# Reading a minibinder interface on a DUF3006 family protein

The starting design is a 68-residue minibinder that lays its first helix across a DUF3006 family protein from Natronomonas. The target sequence shown may be one domain of that protein.

Target: MTLLSGSAVAADAGDTAVVDQVGEEYALIFVEEGGQQEGRLVETTELPEEGRHANAVLREVDGEWTYDEAETERRYEAAQSRFDELSEDL

Starting binder: QLIFYSKAEARSFIRKYPKYLAEKIGIEKAKEKIKKERKLLSSPQDENGNPLNIDLKELTEEVFKKLQ

Modelled complex:
Amino acid sequence: MTLLSGSAVAADAGDTAVVDQVGEEYALIFVEEGGQQEGRLVETTELPEEGRHANAVLREVDGEWTYDEAETERRYEAAQSRFDELSEDL
Amino acid sequence: QLIFYSKAEARSFIRKYPKYLAEKIGIEKAKEKIKKERKLLSSPQDENGNPLNIDLKELTEEVFKKLQ
């Protein structure tokens, strides 16, 4: 119903990142700084357990990545809608 | 114009969409459709209009190589 970002903090606080791929030892994440997305390899154990999956949204708090479940779910639903729209003619 | 929240989301889409097309209409027709949609697929933006800078050729070639 409402557009909830838990992220008034994200506008001025630490970075936001999104998980691209997760391996056994390392994960590739994209760190969002303004209009740019920087790829970074981090150890999988540095990620919160709930965020060890593709498209998980992470927030940096005091040098640690924390999982943003609400934003992850919101983005997943929006992405599914885009996928359905583009593919509905098949 | 494709809009995504993040580069990871755009990359995830570009991995899923060619695979889905190949399953529905076959690999060769999927490649043709991707080629026709190249401009759309290669220029995703975030909600603020910033380019997400994905490598369409690299991602789609990776997908089709695994399907063959």

All structures here are computed, as is every verdict on whether a mutation strengthens, weakens or maintains binding; nothing is measured.

One end of the binder's first helix meets the target's strands. Binder S6 and A8 rest on target V18, K7 and R11 lie against target F30, and R11 and R15 form salt bridges with target D20. The binder also follows a target helix, where its E9 pairs with R82 and its F13, Y17 and Y20 cover the region around F83 and L86. Binder L21 and, from the second helix, K33 reach target L90 in the loop beyond.

Each variant is made from, and compared with, the best design so far, called the template.

## 1. A8L and N50R

The paired mutations A8L and N50R are predicted to be damaging. In the template, binder A8 fits against target V18 and D20, while N50 touches target G35 from a loop. The variant has no reliably modelled position on the target. Leucine may be too large for the space alanine fills, but the arginine could also be responsible. The template is retained.

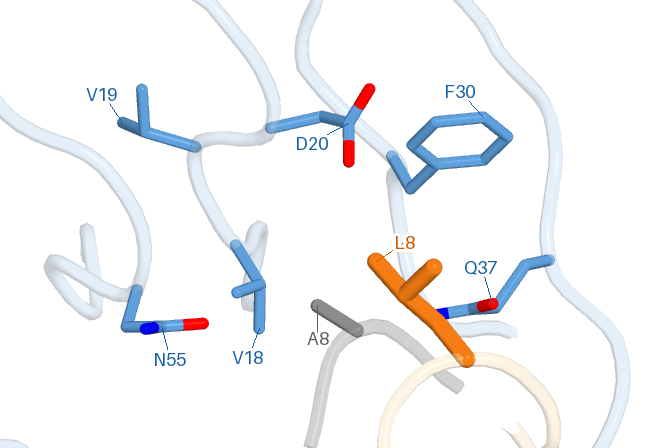
A8L beside target V18, D20 and F30, with the old side chain in gray, the new one in orange and target residues in blue. These views use one predicted model apiece and draw its polar contacts as dashes; the text counts only contacts that most of the models share.

## 2. I3L

I3L is predicted to be tolerated. This binder loop residue hydrogen-bonds to target R82 through its backbone, both before and after the mutation, which probably explains why rearranging the side chain matters little. Binder R15 picks up a contact with target Q21, but there is no overall gain, and I3 stays.

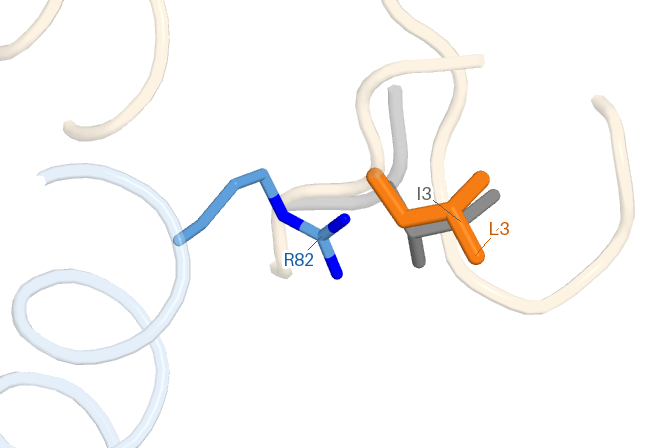
I3L with target R82.

## 3. F13Y

With F13Y, the design is expected to be a weaker binder. F13, in the binder's first helix, nestles against target F83 and L86, and its replacement leaves the binding geometry uncertain. Tyrosine adds only a hydroxyl, but on such a nonpolar surface that group may lack room or a hydrogen-bond partner. The template keeps phenylalanine.

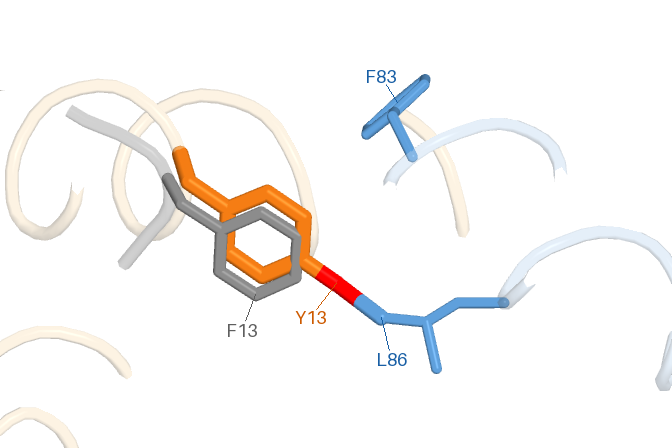
F13Y next to target F83 and L86.

## 4. L21Q

The modelled interface deteriorates with L21Q. Binder L21, late in the first helix, makes a leucine-to-leucine contact with target L90. With glutamine there, no dependable arrangement of the complex emerges. A polar amide is plausibly a poor substitute in this hydrophobic contact, and the mutation is dropped.

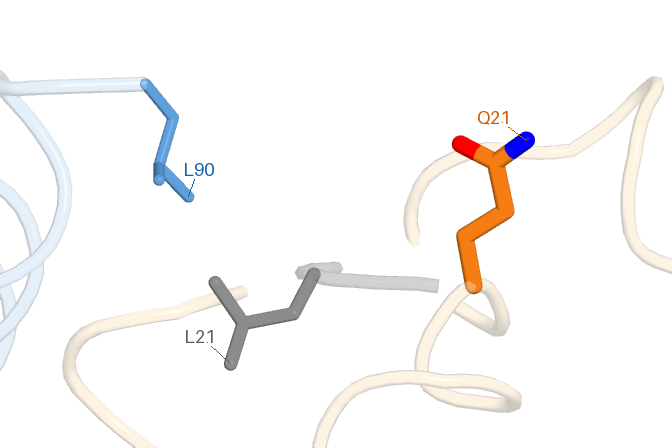
L21Q near target L90, with the variant superimposed on the earlier design's pose.

## 5. R11L and L41T

Combining R11L with L41T gives what is expected to be a weaker binder. Binder R11 pairs its charge with target D20 and lies against F30, whereas L41, in the second helix, only grazes target L86. The variant cannot be placed with confidence. Leucine has no polar group to offer D20, and threonine may weaken the binder's own helix, so either mutation could explain the result. Neither is kept.

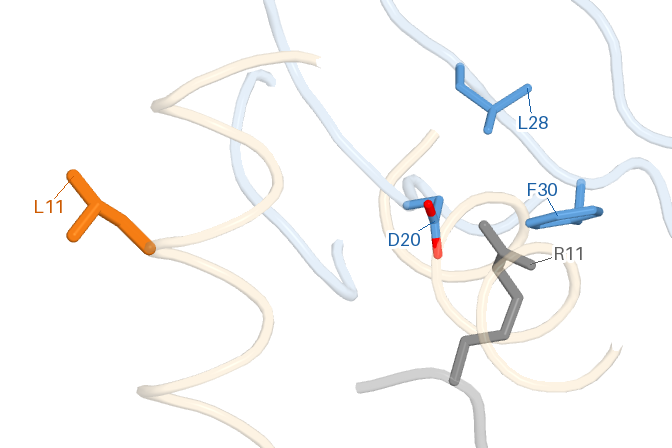
R11L among target D20, L28 and F30, with the variant overlaid on the earlier design's pose.

## 6. K7R

K7R is predicted to be damaging. Binder K7, at the start of the first helix, leans on target F30 and Q37 and hydrogen-bonds to Q37 through its backbone. The arginine variant has no trustworthy docked position. Since the charge is preserved, the broader guanidinium tip may be the problem, although the contacts do not establish this. Lysine remains.

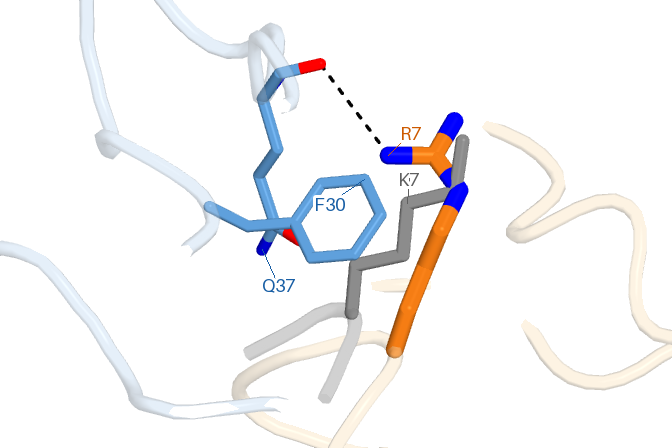
K7R alongside target F30 and Q37.

## 7. S6V

The S6V variant is expected to bind more weakly. Binder S6 sits just before the first helix and touches target V18. Valine might seem a natural partner for another valine, yet the placement of the binder becomes unreliable. A serine in this kind of position often caps a helix with its hydroxyl, and losing that group may be the cost. The template is unchanged.

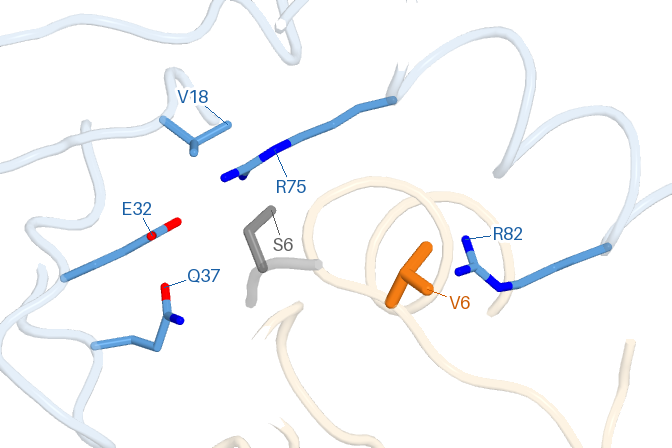
S6V with target V18, E32 and Q37, the variant being laid onto the earlier design's pose.

## 8. S6T

S6T is predicted to be tolerated. Threonine keeps the contact with target V18 and also reaches target E32, while binder A8 loses touch with target D20. Threonine has nearly the shape of valine but retains a hydroxyl, so the two variants together suggest that the hydroxyl matters more here than small size. With no net advantage, S6 stays.

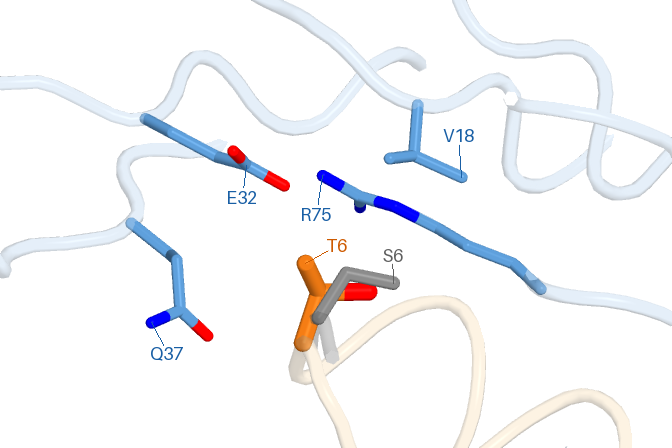
S6T near target V18 and E32.

## 9. F13P

F13P makes the modelled interface deteriorate. The binder loses the aromatic ring that covers target F83 and L86, and no convincing complex is obtained. Proline also lacks the backbone NH needed in the middle of a helix. Alongside F13Y, this suggests that the position needs both a regular helix and a large, fully nonpolar side chain. The mutation is discarded.

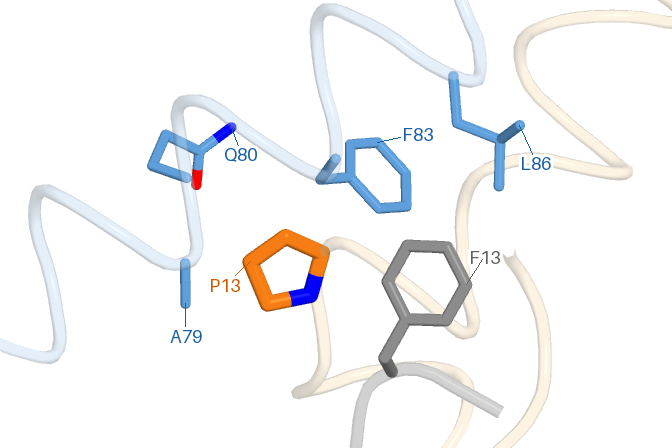
F13P facing target A79, F83 and L86, with the variant superimposed on the earlier design's pose.

## 10. A8W and R11I

Together, A8W and R11I are predicted to be damaging. Binder A8 normally sits against target V18 and D20, and R11 against D20 and F30; where the variant sits is unresolved. Tryptophan could crowd the strands, and isoleucine cannot form the salt bridge. This echoes variants 1 and 5, but none of the three isolates a cause. The template stands.

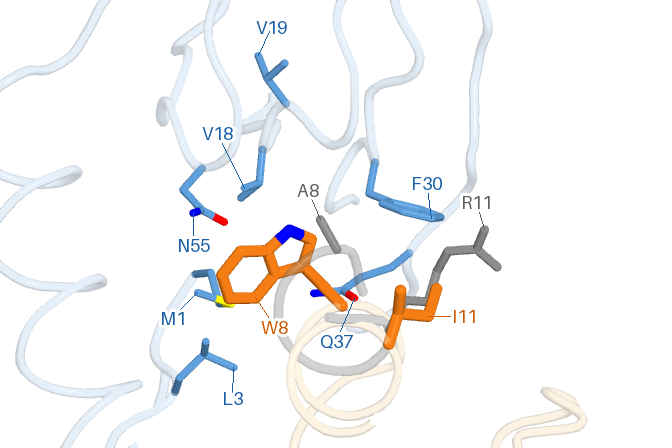
A8W and R11I with target residues including V18, F30 and N55.

## 11. L21F

L21F is expected to produce a weaker binder. The template's contact between binder L21 and target L90 gives way to a complex too uncertain to interpret. Phenylalanine is hydrophobic, so polarity alone cannot account for both this result and L21Q. Leucine's size and shape probably matter too, either against L90 or within the binder, and it is retained.

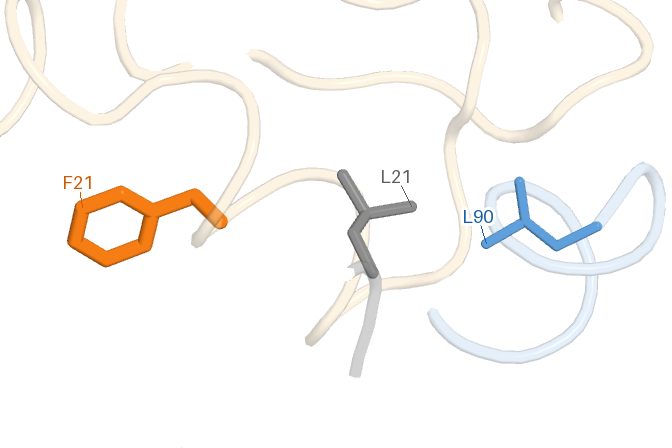
L21F beside target L90, with the variant overlaid on the earlier design's pose.

## 12. E9L

The modelled interface deteriorates when the binder carries E9L. In the first helix, E9 touches target A79 and forms a salt bridge with target R82. No well-defined binding mode is found with leucine. It could in principle pack against A79, but it cannot balance the arginine's charge, which is the likely loss. E9 is kept.

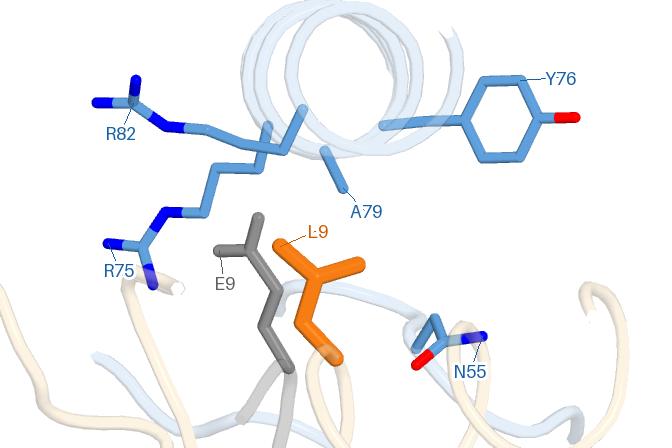
E9L close to target A79 and R82.

## 13. R11N

R11N is predicted to leave binding about the same. Binder R11's salt bridge with target D20 becomes a hydrogen bond from asparagine, and its packing on target F30 disappears. A positive charge therefore seems dispensable here. A polar partner for D20 may be what counts, which fits the poorer leucine and isoleucine variants, though each carried a second mutation. The template keeps R11.

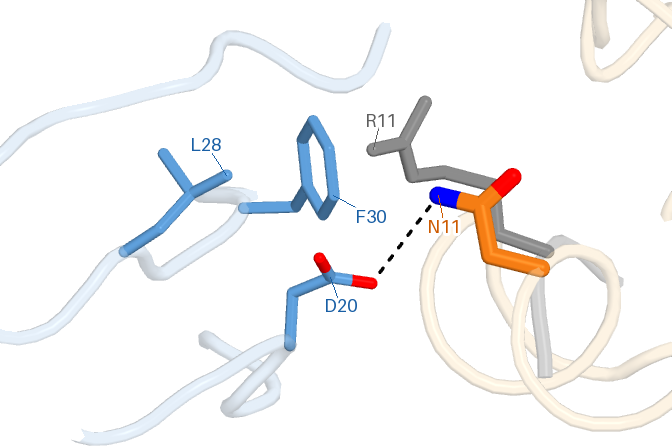
R11N with target D20, L28 and F30.

## 14. K16R

K16R is predicted to be strongly advantageous. Binder K16, in the first helix, makes only glancing contact with target F83, whereas arginine packs against both Y76 and F83. Its flat guanidinium group is well suited to aromatic surfaces, which may explain the large gain.

The surrounding interface shifts as well. Binder S6 gains a hydrogen bond to target E32, A8 meets F30, and F13 reaches R82. Binder Y5 gives up its hydrogen bond to target R74 and its packing on R74 and R75. This variant becomes the template.

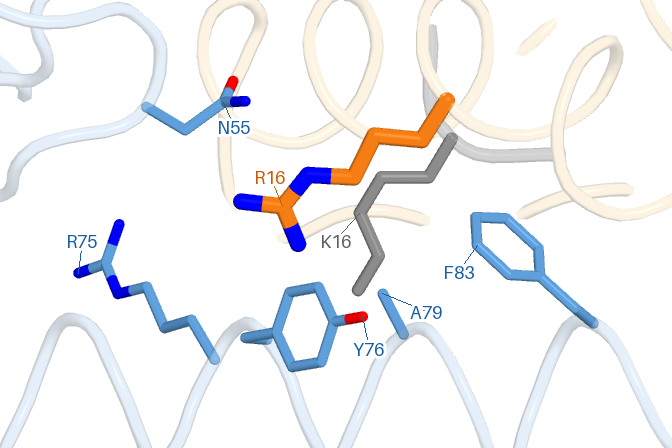
K16R with target Y76, A79 and F83, the old binder being laid onto the new pose.

## 15. R15N

With R15N, the design is expected to be a much weaker binder. Binder R15 forms a salt bridge with target D20, and without it the binder has no credible placement. Asparagine is neutral and much shorter, so it probably cannot replace that interaction. The same substitution is tolerated at position 11 in the earlier template, suggesting that two arginines sharing a partner need not be equally important. R15 stays.

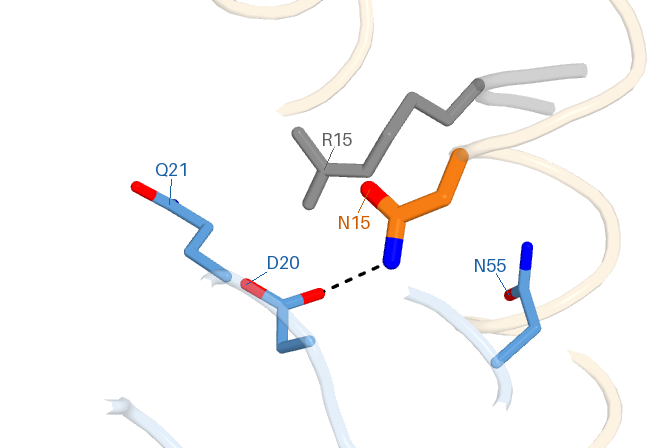
R15N near target D20, Q21 and N55.

## 16. Y5E

The modelled interface improves with Y5E. In the current template, binder Y5 rests on target E32 from the opening loop, while the new glutamate has no persistent target contact. At the far end of the first helix, binder I25 gains packing on target L90. The local contacts do not explain the benefit, though removing the ring may let the binder settle differently. Y5E joins K16R in the template.

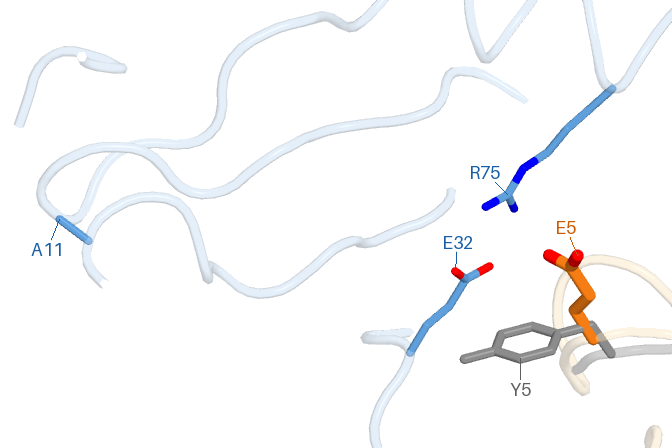
Y5E with target A11, E32 and R75.

## 17. E23K and K33R

The combination of E23K and K33R is predicted to be advantageous. Binder position 23, in the first helix, has no lasting target contact with either side chain. In the second helix, K33 hydrogen-bonds to the backbone of target L86 and packs on S87 and L90. Arginine keeps the L86 bond and the L90 contact, drops S87, and adds a salt bridge with target D89. Binder K24 also comes to rest on L90.

The salt bridge is an appealing explanation, but E23K makes the binder more positive toward an acidic target and could contribute too. The credit cannot be divided, and both mutations enter the template.

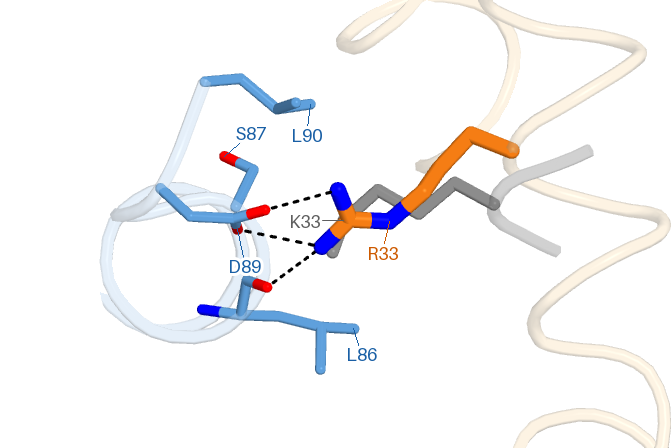
K33R among target L86, S87, D89 and L90.

## 18. R33Y

R33Y is expected to weaken binding. Tyrosine still packs on target L90 but loses both the salt bridge with D89 and the hydrogen bond to the L86 backbone. Elsewhere, binder S6 separates from target E32, and R16 loses a hydrogen bond to the backbone of target Y76. New packing of binder L2 on L86, R15 on D20 and R16 on N55 does not compensate. Position 33 appears to need its polar interactions as well as packing, so arginine is retained.

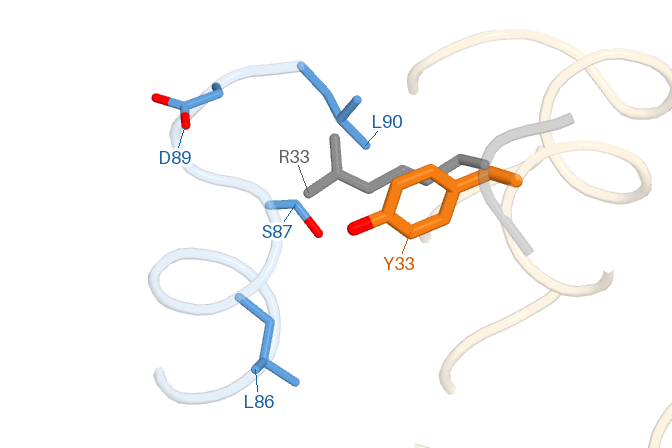
R33Y with target L86, S87, D89 and L90.

## 19. S43K

S43K is predicted to be tolerated. Neither serine nor lysine at this binder loop position stays in contact with the target. The neutral result suggests that adding positive charge just anywhere is not enough to help. The template keeps S43.

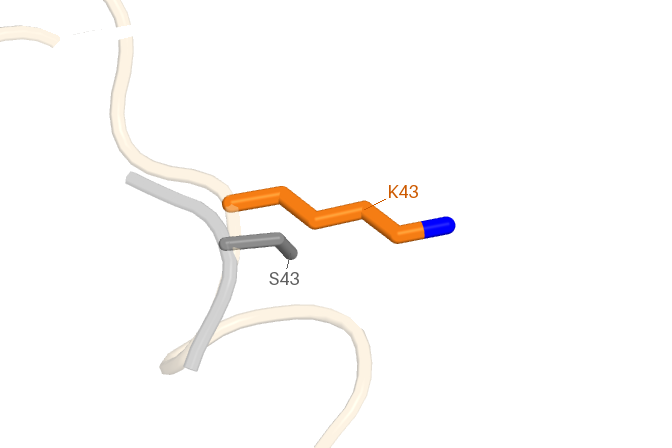
S43K, with no target residue close enough to be drawn.

## The final design

The best design is variant 17, which carries Y5E, K16R, E23K and K33R. It is predicted to be a far stronger binder than the start, and its interface is modelled with confidence.

Final binder: QLIFESKAEARSFIRRYPKYLAKKIGIEKAKERIKKERKLLSSPQDENGNPLNIDLKELTEEVFKKLQ

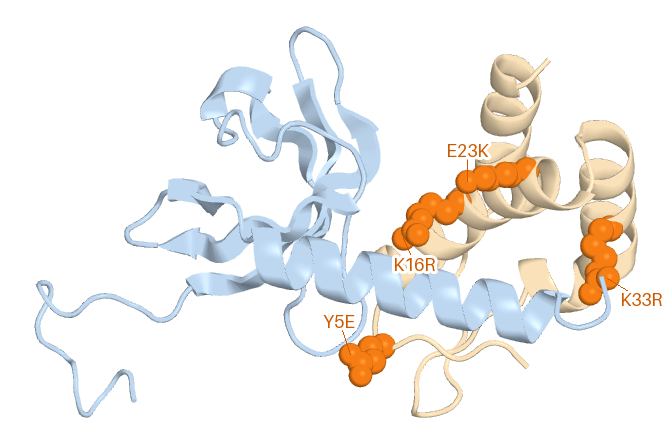
The final complex, with the target in pale blue, the binder in pale orange and side chains that differ from the start as orange spheres.

## What this target wants

Along the target helix, the predictions favor nonpolar packing bordered by charged and polar side chains. Binder F13 covers target R82, F83 and L86, supported by Y17 and Y20, and E9 supplies an acidic partner for R82. Arginine at binder position 16 gives the largest predicted gain; in the final model it packs on target Y76 and F83 and hydrogen-bonds to Q80 and the Y76 backbone.

At the end of that helix, the predictions favor a long, basic side chain at binder position 33, with arginine reaching target D89 and the L86 backbone. Binder K24 and I25 help cover target L90. Leucine is preferred at position 21, although it has no steady target contact in the final model.

On the strands, they favor arginine at binder position 15 for target D20, with arginine or asparagine at 11. Lysine suits position 7 against target F30, and serine or threonine suits position 6 near E32. Alanine is the cautious choice at 8, where larger residues appear only in double mutants.

The predictions argue against removing the charges at 9, 15 or 33, losing the hydroxyl at 6, or placing tyrosine or proline at 13. They also discourage assuming that a similar side chain is a safe one: lysine to arginine is strongly favored at position 16 and disfavored at position 7.